The target is a DUF2218 domain-containing protein from Alphaproteobacteria.

Target sequence: MPASTARVATAHGRKYMTQVAKHWSHRFPELTYDENRADVPLPGGTLTITADETGLTLMLSASDAAGLKRMQGVVVEHLNRFAFRETLVYAWIED

Starting binder: SDEEEQEALMKKNARELAKKKGLDPEDVLKKIKETIEELYKDDWKDGPPEERLYIIYNVKALFQ

Predicted structure:
């Protein structure tokens, strides 16, 4: 099963994670989160976000490689809308 | 004023989104303001006024 991980350096990781989790919780009722972690069931895969004082870890898995790439794009697009004061760097490592 | 510009932009966005979705522009405007309060409250309060226009743009994109 295709999977990828990105570490994202930011002082505001918990804030961005909470913002995106709140937004997506209206669409995905099974989404759960707390101040350090979000578990996001997405169409065709799974996103797990963990947050700490230095940033975010984004962990994606999908049923195929094309779906994995689409999910990476969706995650980046949504996080950037909350992180509008800085430029986040996503270094995806595919498994 | 900045407040007048912010309000005008939100109303414009509400009309555009409401037309696309077949909704009442006043209901969409209310939802836009609620979304800012729910998701962007601290950013709205803490940043310079011109950054509020970016928040309004980002909220429009979330509804599209």
């Amino acid at each position: 099963m295709p999977a990828s991980t990105a570490r994202v350096a930011t002082a505001h990781g918990r804030k961005y994670m909470t913002q995106v989790a709140k937004h997506w919780s209206h669409r995905f009722p099974e989404l759960t989160y707390d101040e350090n972690r979000a578990d996001v069931p997405l169409p065709g895969g799974t996103l797990t976000i963990t947050a700490d004082e230095t940033g975010l870890t984004l962990m994606l898995s999908a049923s195929d490689a094309a779906g994995l790439k689409r999910m990476q794009g969706v995650v980046v697009e949504h996080l950037n809308r909350f992180a509008f004061r800085e430029t986040l760097v996503y270094a995806w490592i595919e498994d | 004023s900045d407040e007048e510009e912010q309000e005008a932009l939100m109303k414009k966005n509400a009309r555009e989104l409401a037309k696309k979705k077949g909704l009442d522009p006043e209901d969409v405007l209310k939802k836009i303001k609620e979304t800012i309060e729910e998701l962007y409250k601290d950013d709205w309060k803490d940043g310079p006024p011109e950054e509020r226009l970016y928040i309004i743009y980002n909220v429009k994109a979330l509804f599209q």

Every structure and every effect on binding described here is computed, not measured.

## Trial 1: Y40F

The substitution Y40F, in the binder's second helix, greatly reduces predicted binding compared with the reference, the best design so far, which here is the starting binder. Y40 rests against target F82 and F84 and hydrogen-bonds to the backbone of target R81. Phenylalanine keeps the ring but lacks the hydroxyl, and the model no longer places the binder reliably, suggesting that this hydrogen bond matters.

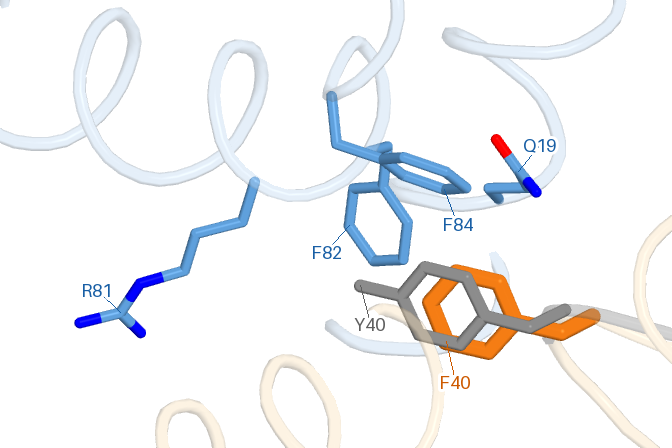
Y40F, with the old side chain in gray, the new one in orange and target Q19, R81, F82 and F84 in blue. Throughout, dashed lines are the polar contacts of just the one model drawn; the text counts only contacts that most of the models share.

## Trial 2: D43K

D43K, also in helix 2, makes the design much less likely to bind, by the model. D43 forms salt bridges with target K15 and R85, hydrogen-bonds to target Q19 and lies against target F84 and R85, with a backbone hydrogen bond to the latter. The variant has no dependable binding position, plausibly because lysine brings positive charge to an already positive patch.

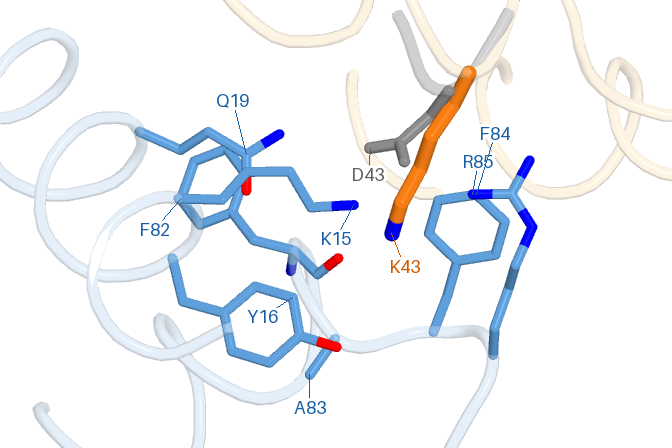
D43K overlaid on the reference pose, with target residues including K15, Q19, F84 and R85.

## Trial 3: E38S and D46V

With E38S and D46V together in helix 2, predicted binding falls sharply. In the reference, E38 hydrogen-bonds to target H26, while D46 has no lasting target contact. The new complex is uncertain. Serine may be too short to reach the histidine, and valine favors helices poorly, so either could contribute.

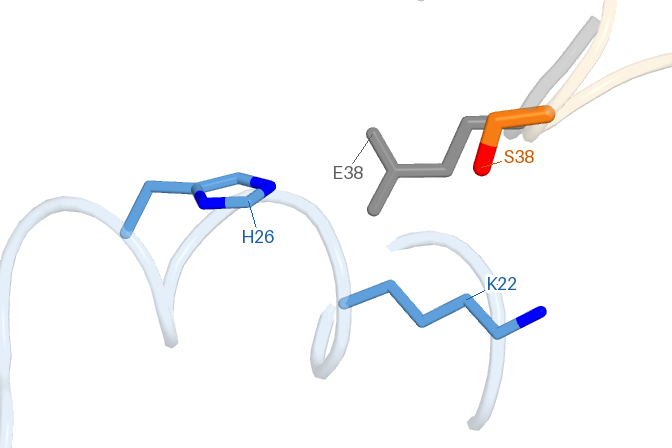
E38S superimposed on the reference pose, beside target K22 and H26.

## Trial 4: E51Y and L62P

Pairing E51Y with L62P in helix 3 strongly reduces predicted binding. E51 touches target F84 and forms a salt bridge with target R85, while L62 nestles against target H23, R81 and F82. No convincing arrangement emerges for the variant. Tyrosine removes a charge and proline tends to break helices, but their effects cannot be separated here.

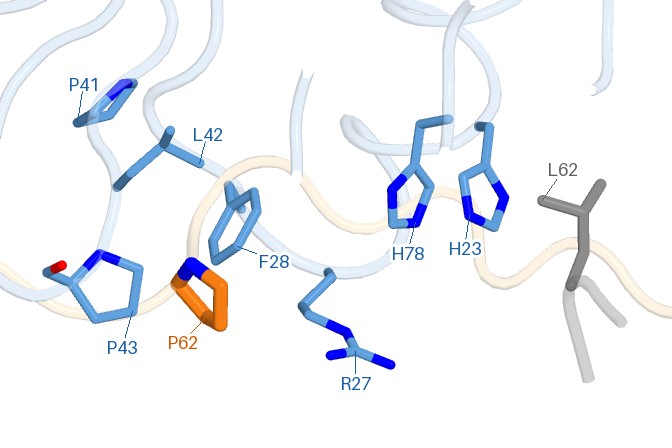
L62P laid onto the reference pose, with target residues including H23, R27 and H78.

## Trial 5: E38Q and L39S

The neighboring helix 2 substitutions E38Q and L39S leave the design far less likely to bind in the model. L39 sits against target K22, H23 and F82 and makes a backbone hydrogen bond to target Q19. Small, polar serine probably gives up much of that packing. Glutamine could still hydrogen-bond to target H26, but the variant's placement is too doubtful to tell.

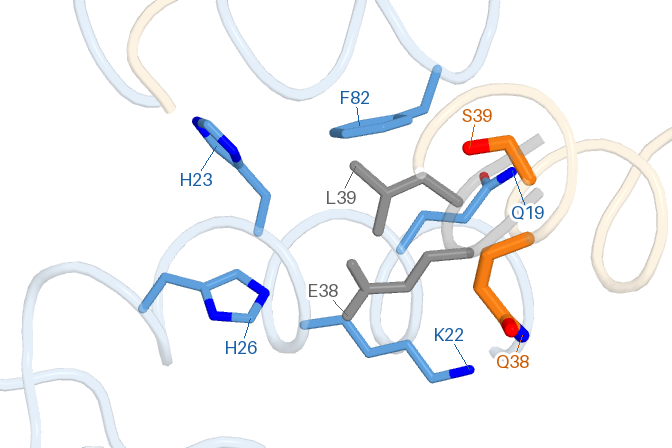
L39S and E38Q on the reference pose, with target Q19, K22, H23, H26 and F82.

## Trial 6: D43Y

D43Y brings a large reduction in predicted binding, and the model cannot settle on a complex. Tyrosine has no negative charge to pair with target K15 and R85, and its ring may be too bulky for the space that aspartate occupies.

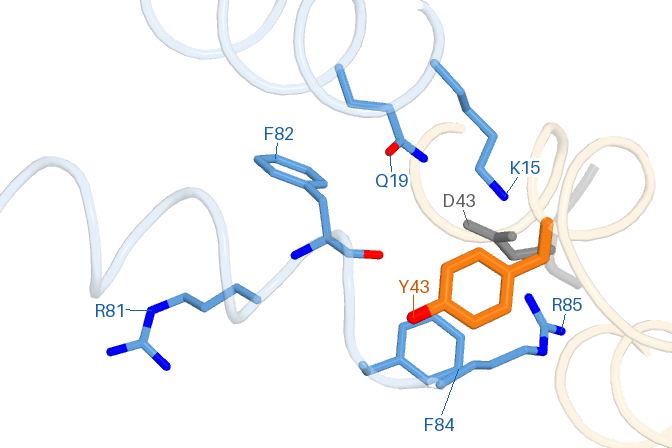
D43Y overlaid on the reference pose, near target K15, Q19, F84 and R85.

## Trial 7: D43N

With D43N, predicted binding is reduced, though less severely than with lysine or tyrosine. N43 retains contact with target F84, but the salt bridges and hydrogen bonds of D43 disappear. Since asparagine is nearly the same size as aspartate, this comparison points to the importance of charge.

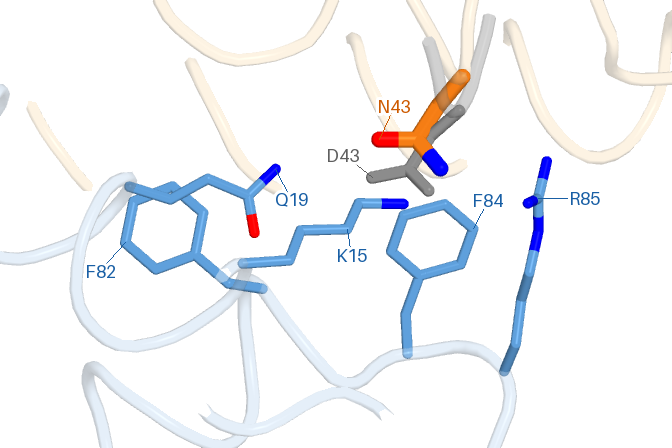
D43N among target K15, Q19, F82, F84 and R85.

## Trial 8: Y54L and L62Y

Y54L and L62Y, both in helix 3, leave predicted binding essentially unchanged. Y54 only grazes target F84, whereas L54 settles against it. Y62 keeps the contacts with target H23, R81 and F82, and also touches target H78 and hydrogen-bonds to its backbone. Added contacts evidently need not improve a prediction, and the two effects may be small or may cancel. Neither substitution is kept.

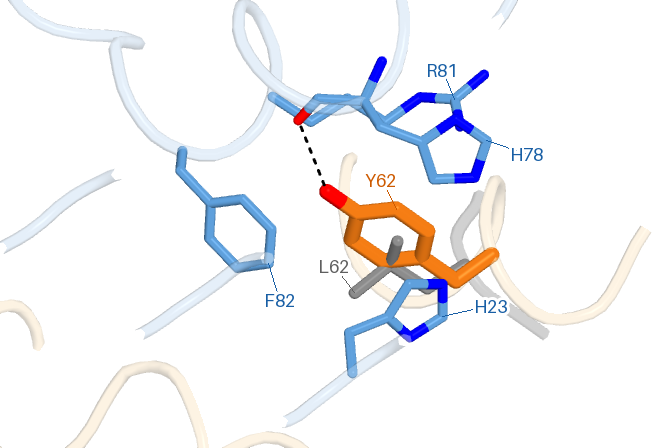
L62Y with target H23, H78, R81 and F82.

## Trial 9: E38R and Y54R

After E38R and Y54R, the design is much less likely to bind, according to the model. The binder's partner for target H26 is replaced, as is the tyrosine near target F84, and no trustworthy complex results. Added positive charge may be unwelcome at a site rich in lysine and arginine, though neither substitution can be blamed individually.

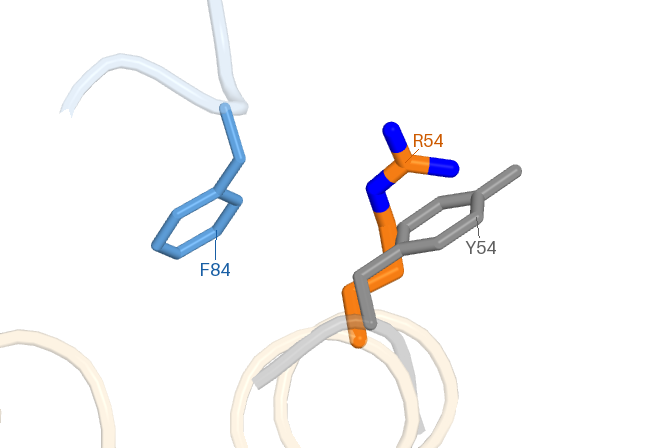
Y54R beside target F84.

## Trial 10: L39F

L39F greatly reduces predicted binding. Phenylalanine is hydrophobic like leucine, yet the binder's position becomes uncertain. A likely reading is that the space among target K22, H23 and F82 suits leucine's shape and cannot take a larger, rigid ring.

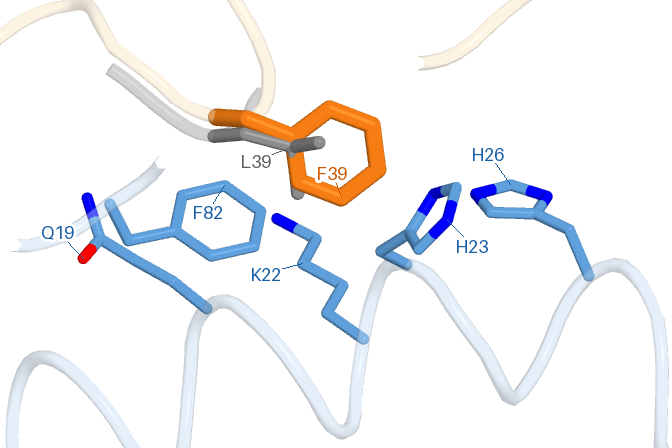
L39F among target Q19, K22, H23, H26 and F82.

## Trial 11: D43A

D43A makes binding less likely, by the model. Of aspartate's contacts, alanine keeps only the one with target F84. Elsewhere, binder L39 gains packing against target Q19, while binder N58 loses its hydrogen bond to the backbone of target R81. Taken with the other replacements of D43, this suggests that losing the charge is costly, and that adding bulk or the opposite charge costs more.

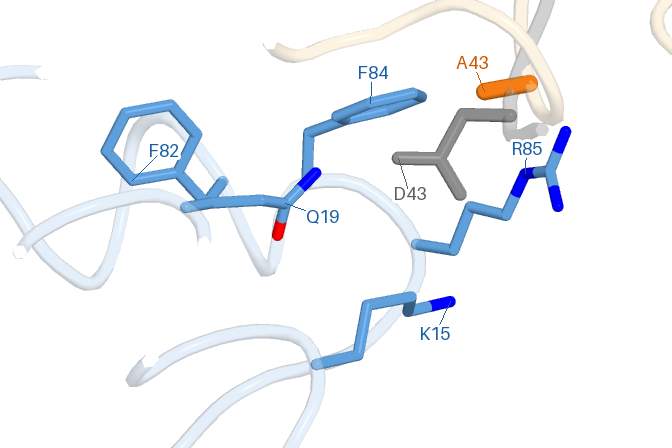
D43A with target K15, Q19, F82, F84 and R85.

## Trial 12: E38L

With E38L alone, predicted binding drops steeply. Leucine's side chain cannot make glutamate's hydrogen bond to target H26, and the model finds no reliable fit. As nothing else changes, the trial shows that position 38 matters in its own right, probably through that bond, its charge or both.

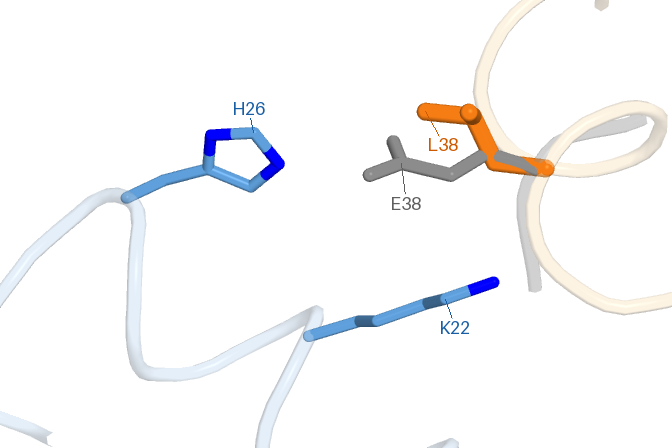
E38L superimposed on the reference pose, near target K22 and H26.

## Trial 13: I55T

I55T, in helix 3, leaves the design far less likely to bind in the model. I55 presses against the ring of target F84, while the variant has no well-defined position on the target. Threonine is similarly branched but smaller and polar, so it presumably covers that ring less well.

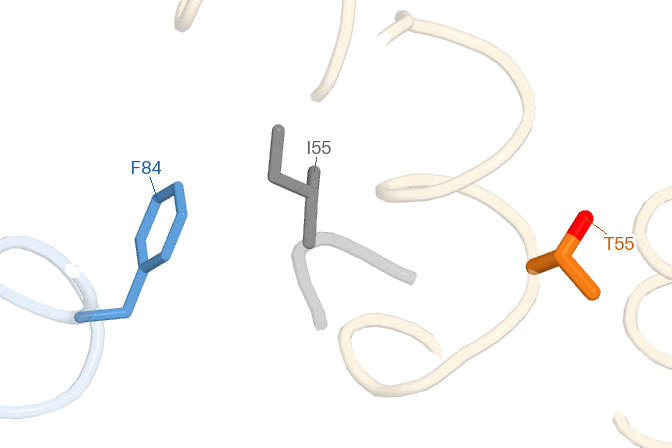
I55T laid onto the reference pose, beside target F84.

## Trial 14: Y54T

Y54T greatly improves predicted binding, and the variant becomes the reference. Where tyrosine only brushes target F84, threonine fits against it. A compact side chain may let helix 3 sit more comfortably by the ring. That contact cannot be the whole explanation, however: L54 makes it too in trial 8, with no net gain when paired with L62Y.

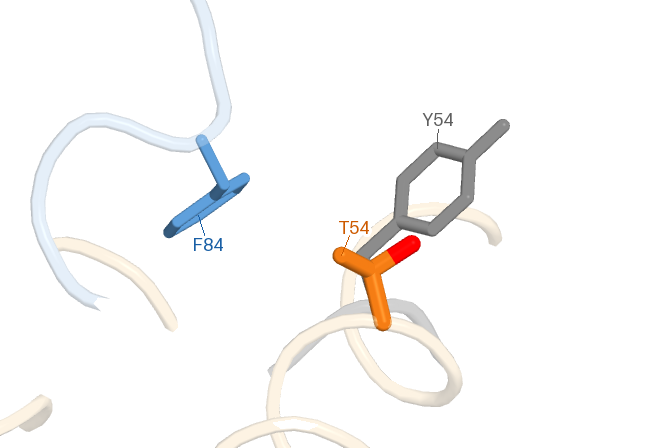
Y54T next to target F84.

## Trial 15: F63L

Adding F63L, near the end of helix 3, improves predicted binding over the Y54T reference, and it is carried forward. Neither side chain has a persistent contact with the target, so the contacts do not explain the gain.

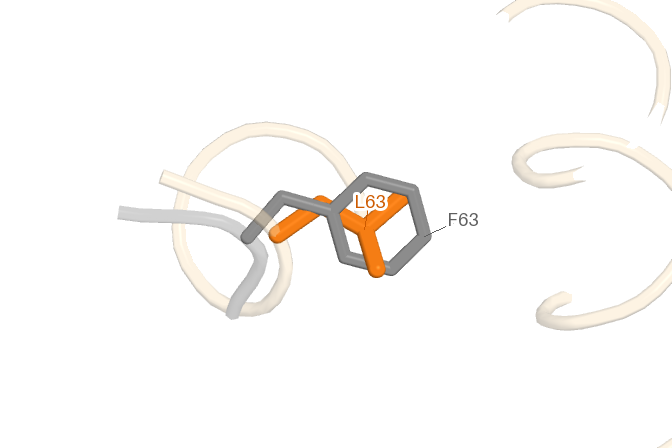
F63L, with no target residue near enough to draw.

## Trial 16: P48T and Y57R

P48T, in the loop before helix 3, and Y57R, within that helix, make the design more likely to bind than the reference, by the model. Both are kept. Neither position steadily touches the target before or after. An effect on the binder's own fold or surface is possible, but the cause, and each substitution's share, remain unknown.

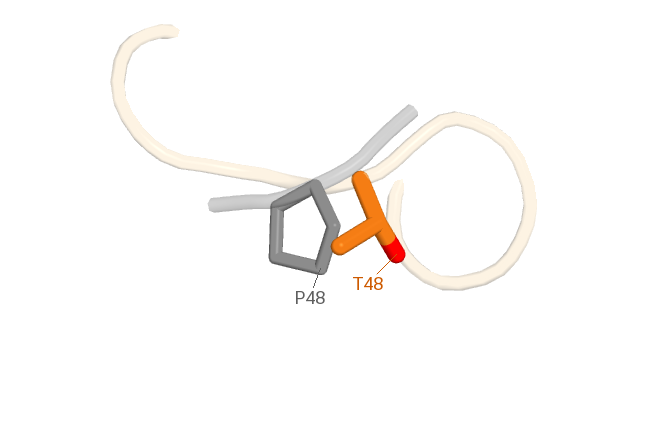
P48T, with no target residue close enough to be shown.

## The best design

The best design overall carries P48T, Y54T, Y57R and F63L, and its predicted binding is greatly improved over the start.

Final binder: SDEEEQEALMKKNARELAKKKGLDPEDVLKKIKETIEELYKDDWKDGTPEERLTIIRNVKALLQ

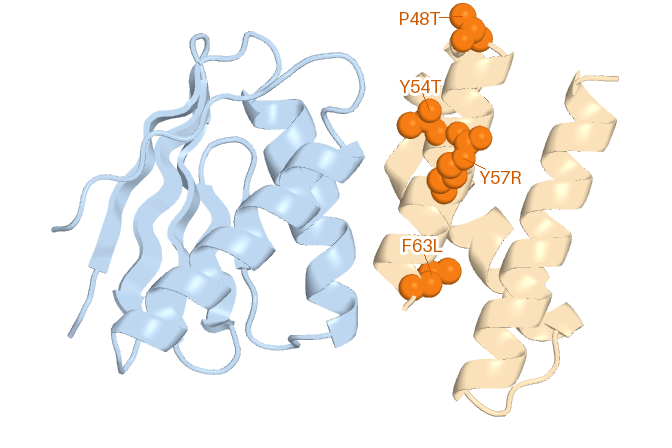
The final complex, with the target in pale blue, the binder in pale orange and the side chains from P48T, Y54T, Y57R and F63L as orange spheres.

This complex is modelled with confidence and preserves the starting contacts. In addition, binder T54 rests on target F84, binder E38 packs against target H26, and binder L62 makes a backbone hydrogen bond to target R27.

## What this target wants

The predictions favor a binder that surrounds the target's loop residue F84 and offers negative charge to target K15 and R85. On binder helix 2, that means aspartate at 43 for the salt bridges and tyrosine at 40 for both its ring and its hydroxyl. Leucine at 39 fits against target K22, H23 and F82, and glutamate at 38 reaches target H26.

On binder helix 3, the model prefers compact threonine at 54 and hydrophobic isoleucine at 55, both against target F84. Binder E51 pairs with target R85, and binder N58, A61 and L62 line target R81, although none of these four is tested alone. Away from the interface, the predictions favor leucine at 63 and the pair T48 and R57.

The changes they disfavor are removing or reversing the charge at 43, phenylalanine at 39 or 40, leucine at 38 and threonine at 55. Serine at 39, proline at 62 and arginine at 38 or 54 are also suspect, though the evidence against them comes only from paired substitutions.